Reshaping a helical minibinder against a PTS subunit IIA

The starting design was a 70-residue minibinder with two helices joined by a loop, set against PTS sugar transporter subunit IIA from Desulfomicrobiaceae. All structures and binding changes here were computed, and none was checked by measurement.

Target: MQFSEFLHPSHVLPELSARTKTEVLAELVRPVIPLFPSVSPEAVVQILLERERLGSTAIGDGIAIPHGNVDGLDHIAVVVGRSTQGVEFDSVDHKPVHIITLVLAPAGGAGMHLKVLASLARLLRDVNFRQSFLSAPPSQLFELMTSYPLA

Starting binder: SEEERRIEAEQRRLFEAFERFERQHVRLIGRGDPETNRRIYADGTRRFLESLAELDERLERARARRRRRQ

Backbone model:
């Protein structure tokens, strides 16, 4: 499954400015707001924060995968952000996260949601991918995400 | 193919099990030790993602085998 089916170049943020969980979620939501103009950015951030209250999606290895369902979407929206300095995301290992991938899904779209999560999981577990992503020039990040060879 | 369908069914069951895990975890919010609860949730989420990735690898290999037989 090619990840390029789900990712737009303008949805790759090469250097996040946020330092905290709430700030980074707000920053990640901004590129996709035009896709659902009837839903405020603040409402989307609250959906994501409510999900994070279950427990942080920062599960180690410097990665977080915040996600949520948003009414009004007609397709999956994916945003990928890099933070060289790191974001305090309440990781279980108490370390900052450096790669944060936001996934917003339409209500009832479980099949598409599953394919996106599977693709992200394969990509982000690869140590070589993570090292390449963190060291690449900003202009190369989209191609790296969409063209990385997965075994 | 039948192999591909079996793997896809496993992915759906895994996702459904993770949704149940999340709903059960909601019931623990505000109860017990918060640090233990966050570790349980993070471990469950990590296992779900790792298992999902493994099934996707198997699915792609099965698809490649089908393409070669055509």
């Amino acid at each position: 499954m090619q990840f390029s089916e789900f990712l737009h170049p303008s949805h790759v943020l090469p250097e996040l400015s946020a330092r905290t969980k709430t700030e980074v979620l707000a920053e990640l939501v901004r590129p996709v707001i035009p896709l659902f103009p009837s839903v405020s950015p603040e409402a989307v951030v609250q959906i994501l924060l409510e999900r994070e209250r279950l427990g942080s999606t920062a599960i180690g290895d410097g990665i977080a995968i915040p996600h949520g369902n948003v009414d009004g979407l007609d397709h999956i929206a994916v945003v990928v952000g890099r933070s060289t300095q790191g974001v305090e995301f309440d990781s279980v290992d108490h370390k900052p996260v450096h790669i944060i991938t936001l996934v917003l899904a339409p209500a009832g779209g479980a099949g598409m949601h599953l394919k996106v999560l599977a693709s992200l999981a394969r990509l982000l577990r690869d140590v070589n991918f993570r090292q390449s992503f963190l060291s690449a020039p900003p202009s190369q990040l989209f191609e790296l995400m969409t063209s990385y060879p997965l075994a | 193919s039948e192999e591909e369908r079996r793997i896809e069914a496993e992915q759906r069951r895994l996702f459904e099990a993770f949704e149940r895990f999340e709903r059960q975890h909601v019931r623990l919010i505000g109860r017990g030790d918060p640090e233990t609860n966050r570790r349980i949730y993070a471990d469950g989420t990590r296992r779900f993602l790792e298992s999902l990735a493994e099934l996707d690898e198997r699915l792609e290999r099965a698809r490649a085998r089908r393409r070669r037989r055509q």

The binder's second helix made most of the contacts, lying across the target's Ile59, Leu114, Leu117, Ala118 and Ala121 and pairing acidic side chains with the target's Arg122 and Arg125. The first helix reached the target's Arg51, His113 and Leu114, while the loop rested on the target's Leu54. Each round swapped a few binder residues in the running best, initially this design.

Round 1 swapped Glu22 to Tyr and Phe48 to Asn, and the variant looked like a worse binder in the prediction. Glu22, in the first helix, had formed a salt bridge with the target's Arg51, and Phe48, in the second, had grazed its Leu117. The variant could not be placed reliably. Losing either the charge pair or a hydrophobic ring might explain the result.

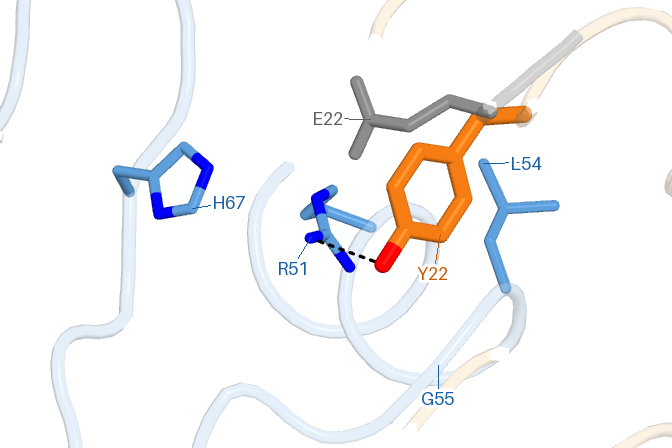
Glu22 to Tyr near the target's Arg51 and His67, with the old side chain gray, the new one orange and target residues blue. Only one of the repeated predictions is pictured each time, with dashes for its possible hydrogen bonds; only those that persist from model to model count as bonds in the text.

In round 2, the predicted outcome of Gln11 to Lys and Ile29 to Leu was a large loss. Gln11, in the first helix, had brushed the target's Leu114 and Ala118, and Ile29, in the loop, had leaned on its Leu54. No dependable pose emerged, and those modest contacts do not explain so large a drop.

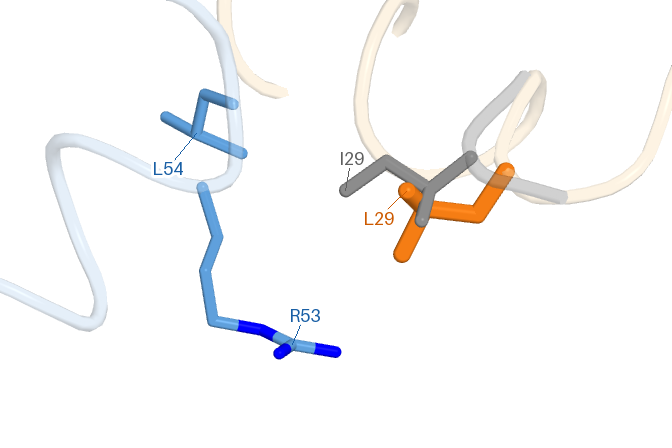
Ile29 to Leu, overlaid on the earlier pose, beside the target's Arg53 and Leu54.

Round 3 introduced Glu19 to Gln and Leu49 to Phe, which were predicted to raise binding greatly. Position 19, in the first helix, had no lasting target contact either way. In the second helix, Leu49 had touched the target's Ala121, whereas Phe49 settled against its Ile59, Ile65, His67 and Leu117. The broad ring probably filled this mostly hydrophobic patch better, though it was not tested alone. The binder's Arg38 lost a salt bridge with the target's Asp90, and some packing went elsewhere, but both swaps entered the running best.

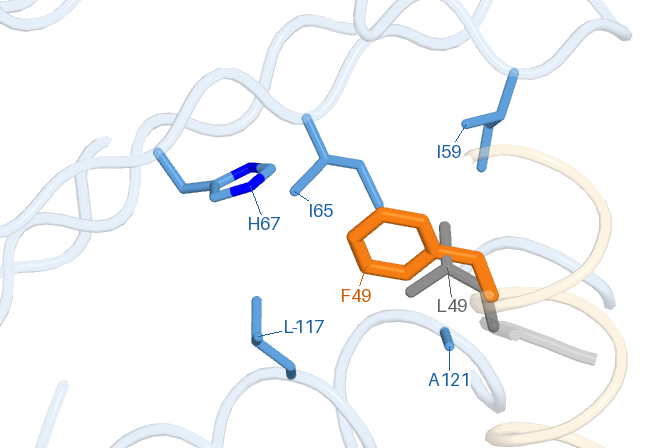
Leu49 to Phe among the target's Ile59, Ile65, His67, Leu117 and Ala121.

The computed verdict on round 4, Ile29 to Gln and Ala53 to Gly, was improved binding. Gln29 kept the loop's contact with the target's Leu54. Ala53, in the second helix, had pressed on the target's Ala121 and Arg122, which Gly53 only skimmed. Removing a methyl group may have eased a tight fit, although the contacts show no obvious gain. Both swaps were carried forward.

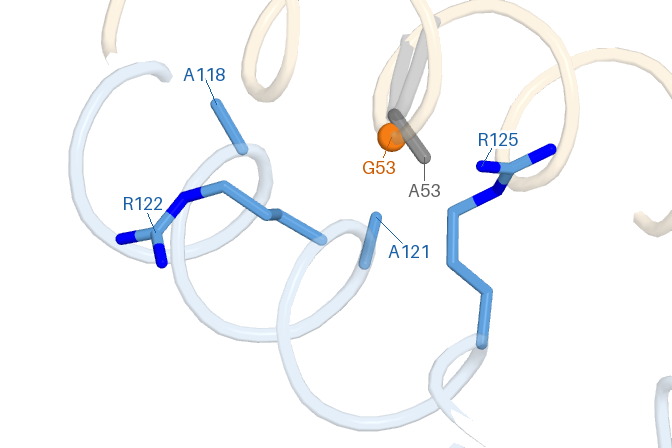
Ala53 to Gly facing the target's Ala118, Ala121, Arg122 and Arg125.

After round 5's Phe15 to Thr and Glu60 to Arg, the binder was expected to bind far more loosely. Phe15, in the first helix, had covered the target's Ala110, His113 and Leu114, but the smaller Thr reached only Leu114. In the second helix, Arg60 put a positive charge beside the target's Arg122, where Glu had offered a negative one, and the binder's Glu57 lost its salt bridge to the target's Arg125. Reduced packing and repulsion were both plausible causes.

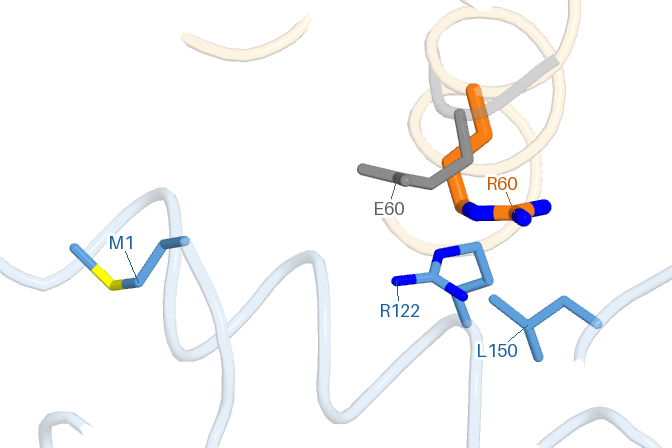
Glu60 to Arg near the target's Met1, Arg122 and Leu150.

Predicted affinity after round 6, Leu52 to Phe and Glu57 to Asn, was sharply reduced. Both sat in the second helix, Leu52 against the target's Leu114, Leu117 and Ala118, and Glu57 in a salt bridge with its Arg125. The variant's placement was uncertain. Phe may have been too bulky for that spot, and Asn had no charge to offer arginine.

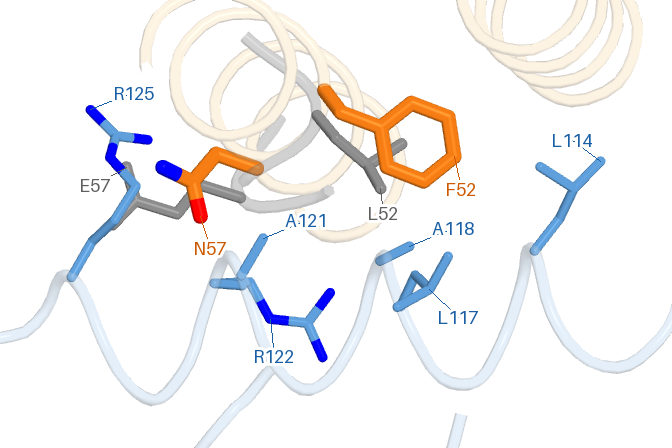
Leu52 to Phe and Glu57 to Asn along the target's Leu114, Leu117, Ala118, Arg122 and Arg125.

Round 7's variant, with Ala42 to Ser and Asp56 to Gln in the second helix, was modelled as neither better nor worse than the running best. Ala42 had scarcely met the target, while Ser42 hydrogen bonded to the backbone of its Ser56. Gln56 still lay against the target's Ala118 and Arg122 but gave up Asp's salt bridge to that arginine. Gain and loss may have cancelled, or both may have been minor. Neither swap was kept.

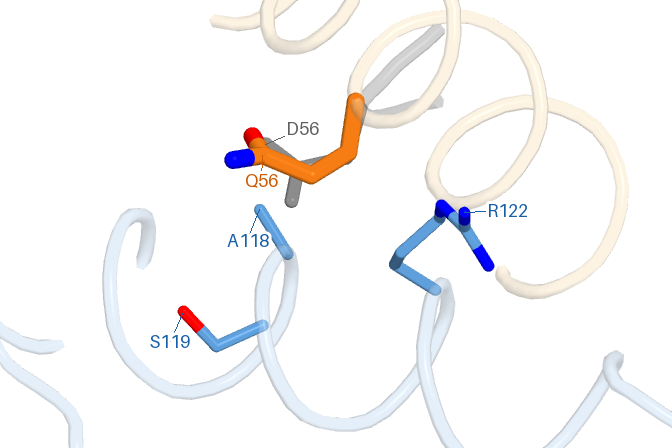
Asp56 to Gln beside the target's Ala118, Ser119 and Arg122.

In round 8, the computed outcome of Thr45 to Asn and Gly53 to Glu was a heavy loss. Thr45, in the second helix, had hydrogen bonded to the target's Arg51, and Gly53 had sat near its Ala118, Ala121, Arg122 and Arg125. No trustworthy pose was found. Glu might seem suited to those arginines, but there may have been no room for it, and Asn45 may have disturbed the hydrogen bond.

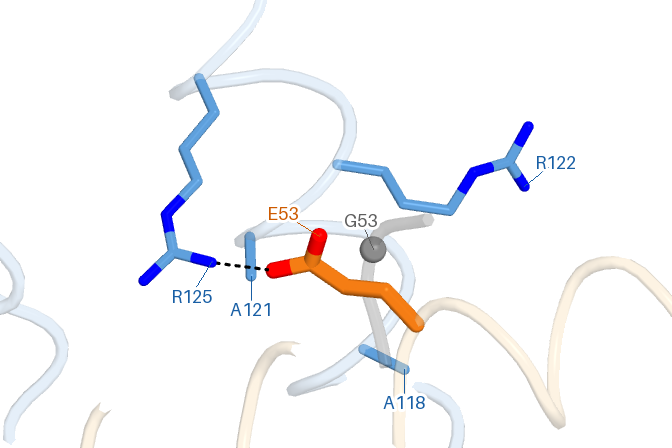
Gly53 to Glu opposite the target's Ala118, Ala121, Arg122 and Arg125.

Round 9 introduced Gln29 to Leu and Leu52 to Lys, which were predicted to lower binding greatly. Gln29 had rested on the target's Leu54, and Leu52 on its Leu114, Leu117 and Ala118. The new contacts could not be determined. Burying a charge on that greasy surface would be costly, but Leu29 had also featured in round 2's loss, so Lys52 could not take all the blame.

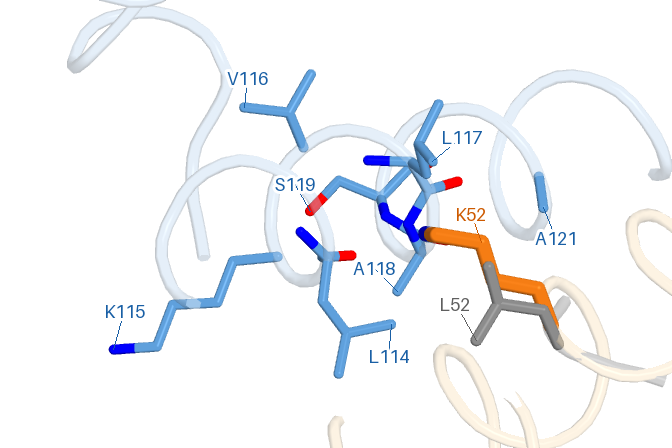
Leu52 to Lys, overlaid on the earlier pose, near the target's Leu114, Leu117, Ala118 and Ala121.

The predicted verdict on round 10, Asp56 to Phe and Glu60 to Ser, was much reduced binding. Both acids had touched the target's Arg122, Asp56 through a salt bridge, and the variant found no convincing pose. Round 7 had tolerated a neutral residue at 56, so the bulk of Phe, the loss of Glu60 or the removal of both charges seemed likelier causes.

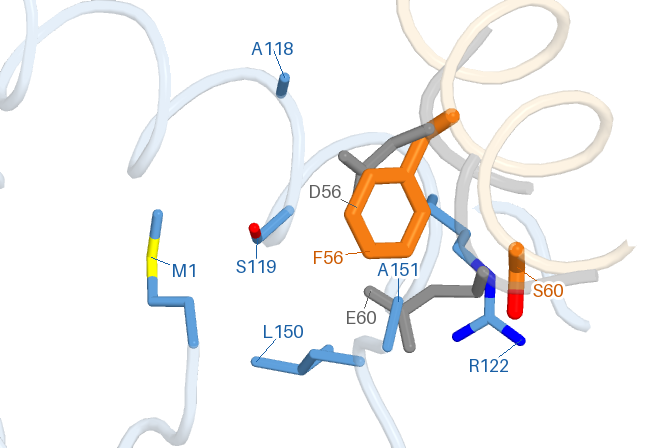
Asp56 to Phe and Glu60 to Ser around the target's Ala118, Arg122 and Leu150.

After round 11's Phe18 to Asn and Arg46 to Tyr, the binder was expected to bind more loosely. Phe18, in the first helix, had lightly touched the target's Arg51 and His67, whereas Asn held no contact. In the second helix, Tyr46 lay on the target's Ile59 as Arg had. Losing the Phe18 ring may have mattered more than its light contact suggested, though Tyr46 could have contributed.

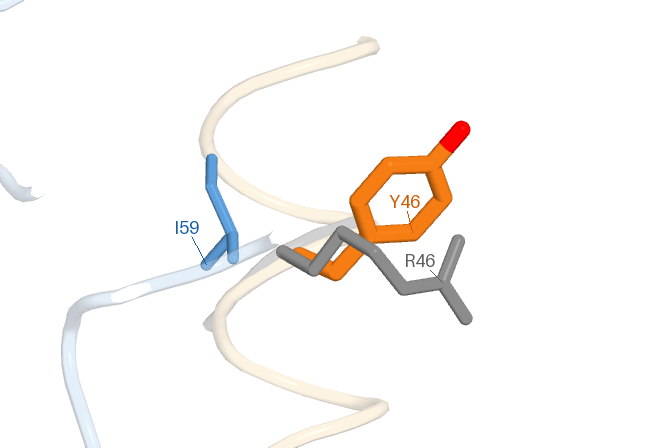
Arg46 to Tyr beside the target's Ile59.

Predicted affinity after round 12, Val26 to Tyr and Gln29 to Arg, was essentially unchanged. Tyr26 made fuller contact with the target's Leu54 than Val had, and Arg29 leaned on it as Gln had. Extra packing from the loop apparently bought little, and neither swap was retained.

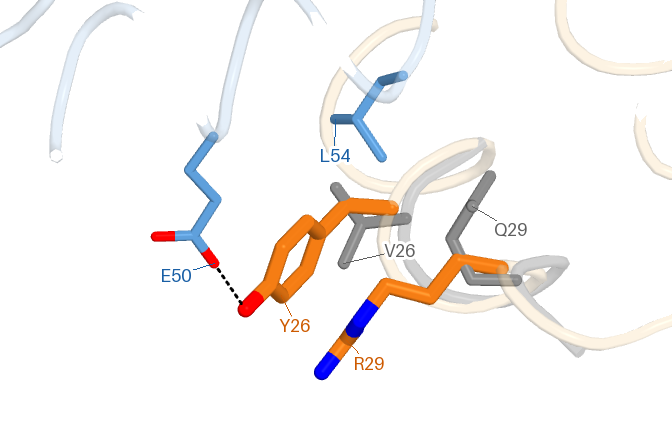
Val26 to Tyr and Gln29 to Arg near the target's Glu50 and Leu54.

Round 13's variant, with Glu8 to Arg, Glu50 to Arg and Asp56 to Gln, looked about equal to the running best in the prediction. Position 8, in the first helix, stayed clear of the target, and position 50, in the second, lost a faint contact with the target's Arg125. Gln56 again gave up the salt bridge to the target's Arg122, but the binder's Glu60 formed one, perhaps compensating. These swaps were set aside.

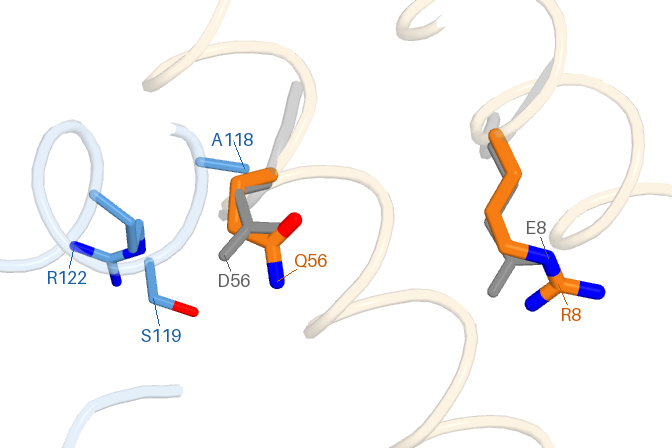
Asp56 to Gln and Glu8 to Arg, with the target's Ala118, Ser119 and Arg122.

In round 14, the predicted outcome of His25 to Gln, Gln29 to Pro and Asp56 to Gln was an improvement. Both loop positions let go of the target's Leu54, and Gln56 kept its packing without the salt bridge. The binder's Phe18, Glu22 and Thr45 gained packing on the target's His67, Arg51 and Thr57 respectively, while the binder's Tyr41 lost hold of the target's Arg51 and Gly55. Since Gln56 had appeared in two neutral rounds, the altered loop, perhaps stiffened by proline, may have helped the helices settle. All three swaps joined the running best.

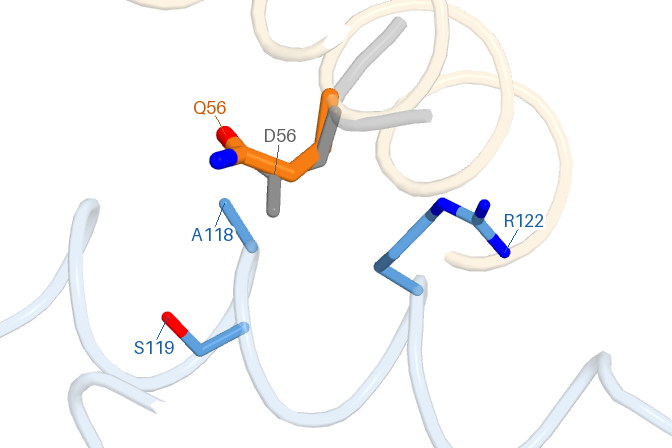
Asp56 to Gln with the target's Ala118, Ser119 and Arg122.

Round 15 introduced Glu22 to Arg and Glu57 to Tyr, which were predicted to lower binding steeply. Glu22 had paired with the target's Arg51 and hydrogen bonded to its His67, while Glu57 had bridged its Arg122 and Arg125. The binder shifted, leaving Arg22 on the target's Leu114 and Lys115 and Tyr57 on its Val92. The two acids had probably helped hold the helices in position.

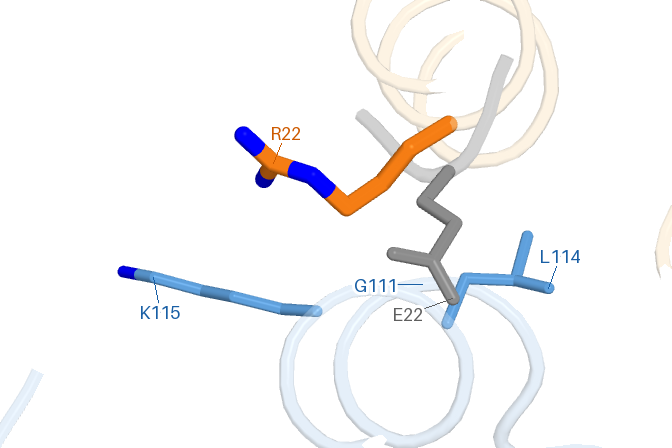
Glu22 to Arg near the target's Gly111, Leu114 and Lys115, with the old binder overlaid on the new pose.

The computed verdict on round 16, Leu52 to Ala and Glu60 to Asp, was reduced binding. Leu52 had spanned the target's Leu114, Leu117, Ala118 and Ala121, but Ala reached only Ala118. Asp60 preserved the salt bridge to the target's Arg122, although the binder's Glu57 lost its own, and the binder's Gln11 and Arg12 left the target's Leu114. Lost hydrophobic packing seemed the likelier cause.

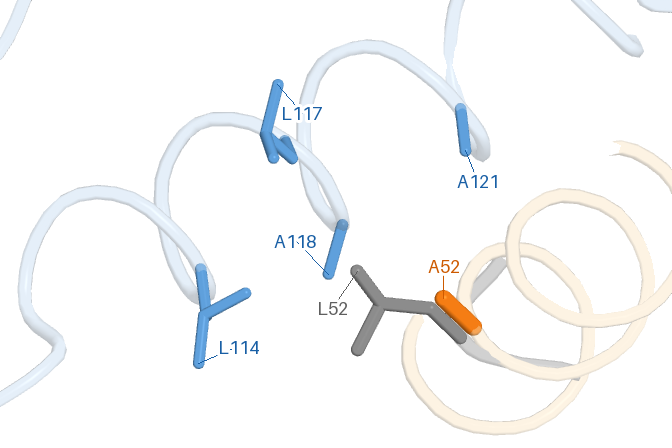
Leu52 to Ala facing the target's Leu114, Leu117, Ala118 and Ala121.

After round 17's Arg38 to Lys, Tyr41 to Leu and Glu54 to Gln, all in the second helix, the binder was expected to bind much as before. Lys38 sat more firmly on the target's Leu54, and Leu41 added the target's Arg51 and Gly55 to Tyr's contact with Leu54. Gln54 surrendered a salt bridge to the target's Arg125, and the binder's Phe18 and Thr45 lost packing. The changes may have balanced, and none was kept.

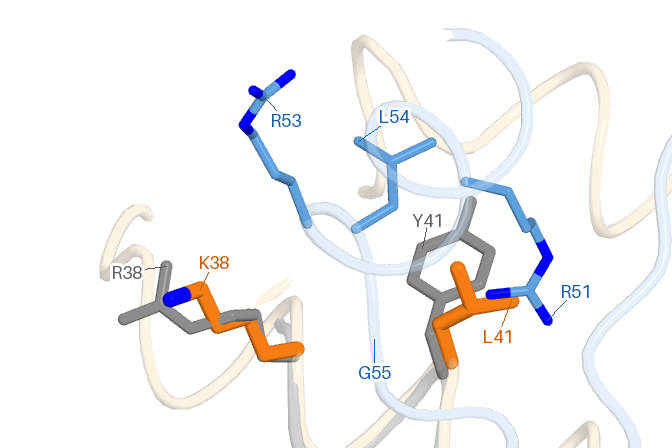
Tyr41 to Leu and Arg38 to Lys by the target's Arg51, Arg53, Leu54 and Gly55.

Predicted affinity after round 18, Arg38 to Lys and Arg46 to Ala, was about the same. Lys38 grazed the target's Arg53, Leu54 and Gly55 as Arg had, and Ala46 still touched the target's Ile59, suggesting that a long side chain was unnecessary there. The running best stayed as it was.

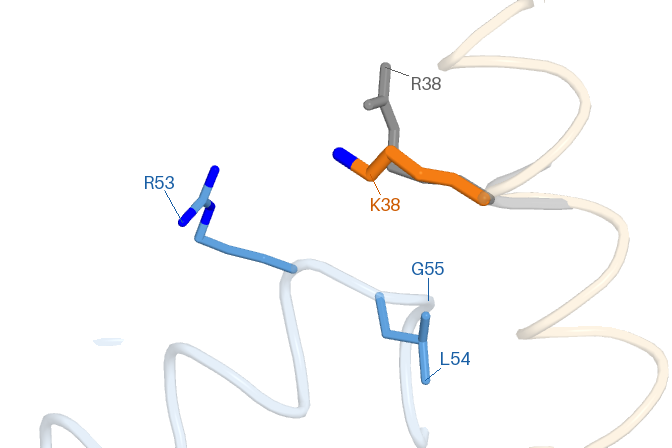
Arg38 to Lys near the target's Arg53, Leu54 and Gly55.

The best design overall came from round 14 and was predicted to bind far better than the start, with a confidently modelled interface. It carried Glu19 to Gln, His25 to Gln, Ile29 to Pro, Leu49 to Phe, Ala53 to Gly and Asp56 to Gln.

Final binder: SEEERRIEAEQRRLFEAFQRFERQQVRLPGRGDPETNRRIYADGTRRFFESLGELQERLERARARRRRRQ

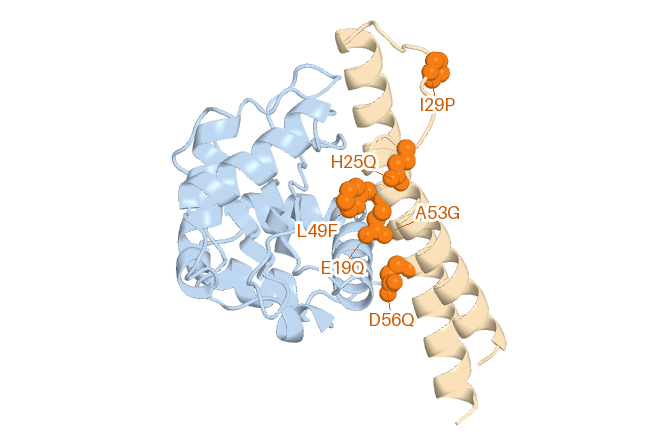
The final complex, with the target pale blue, the binder pale orange and side chains that differ from the start as orange spheres.

Since swaps always came in groups, preferences at single positions remain inferences. The predictions favored a hydrophobic center: binder Phe49 against the target's Ile59, Ile65, His67 and Leu117, binder Leu52 on the target's Leu114 to Ala121 stretch, and binder Phe15 and Phe18 alongside. Around it they favored acids, at binder position 22 for the target's Arg51 and at 57 and 60 for its Arg122 and Arg125. They also favored Gly at binder position 53 and keeping Thr45, while Gln served at 56, and positions 38 and 41 and much of the loop tolerated change.

The changes to avoid, going by the predicted losses, were shrinking the binder's Phe15 or Phe18, making its Leu52 smaller, bulkier or charged, crowding its positions 53 or 56, putting Leu at its position 29, and removing or reversing the charges of its Glu22, Glu57 and Glu60.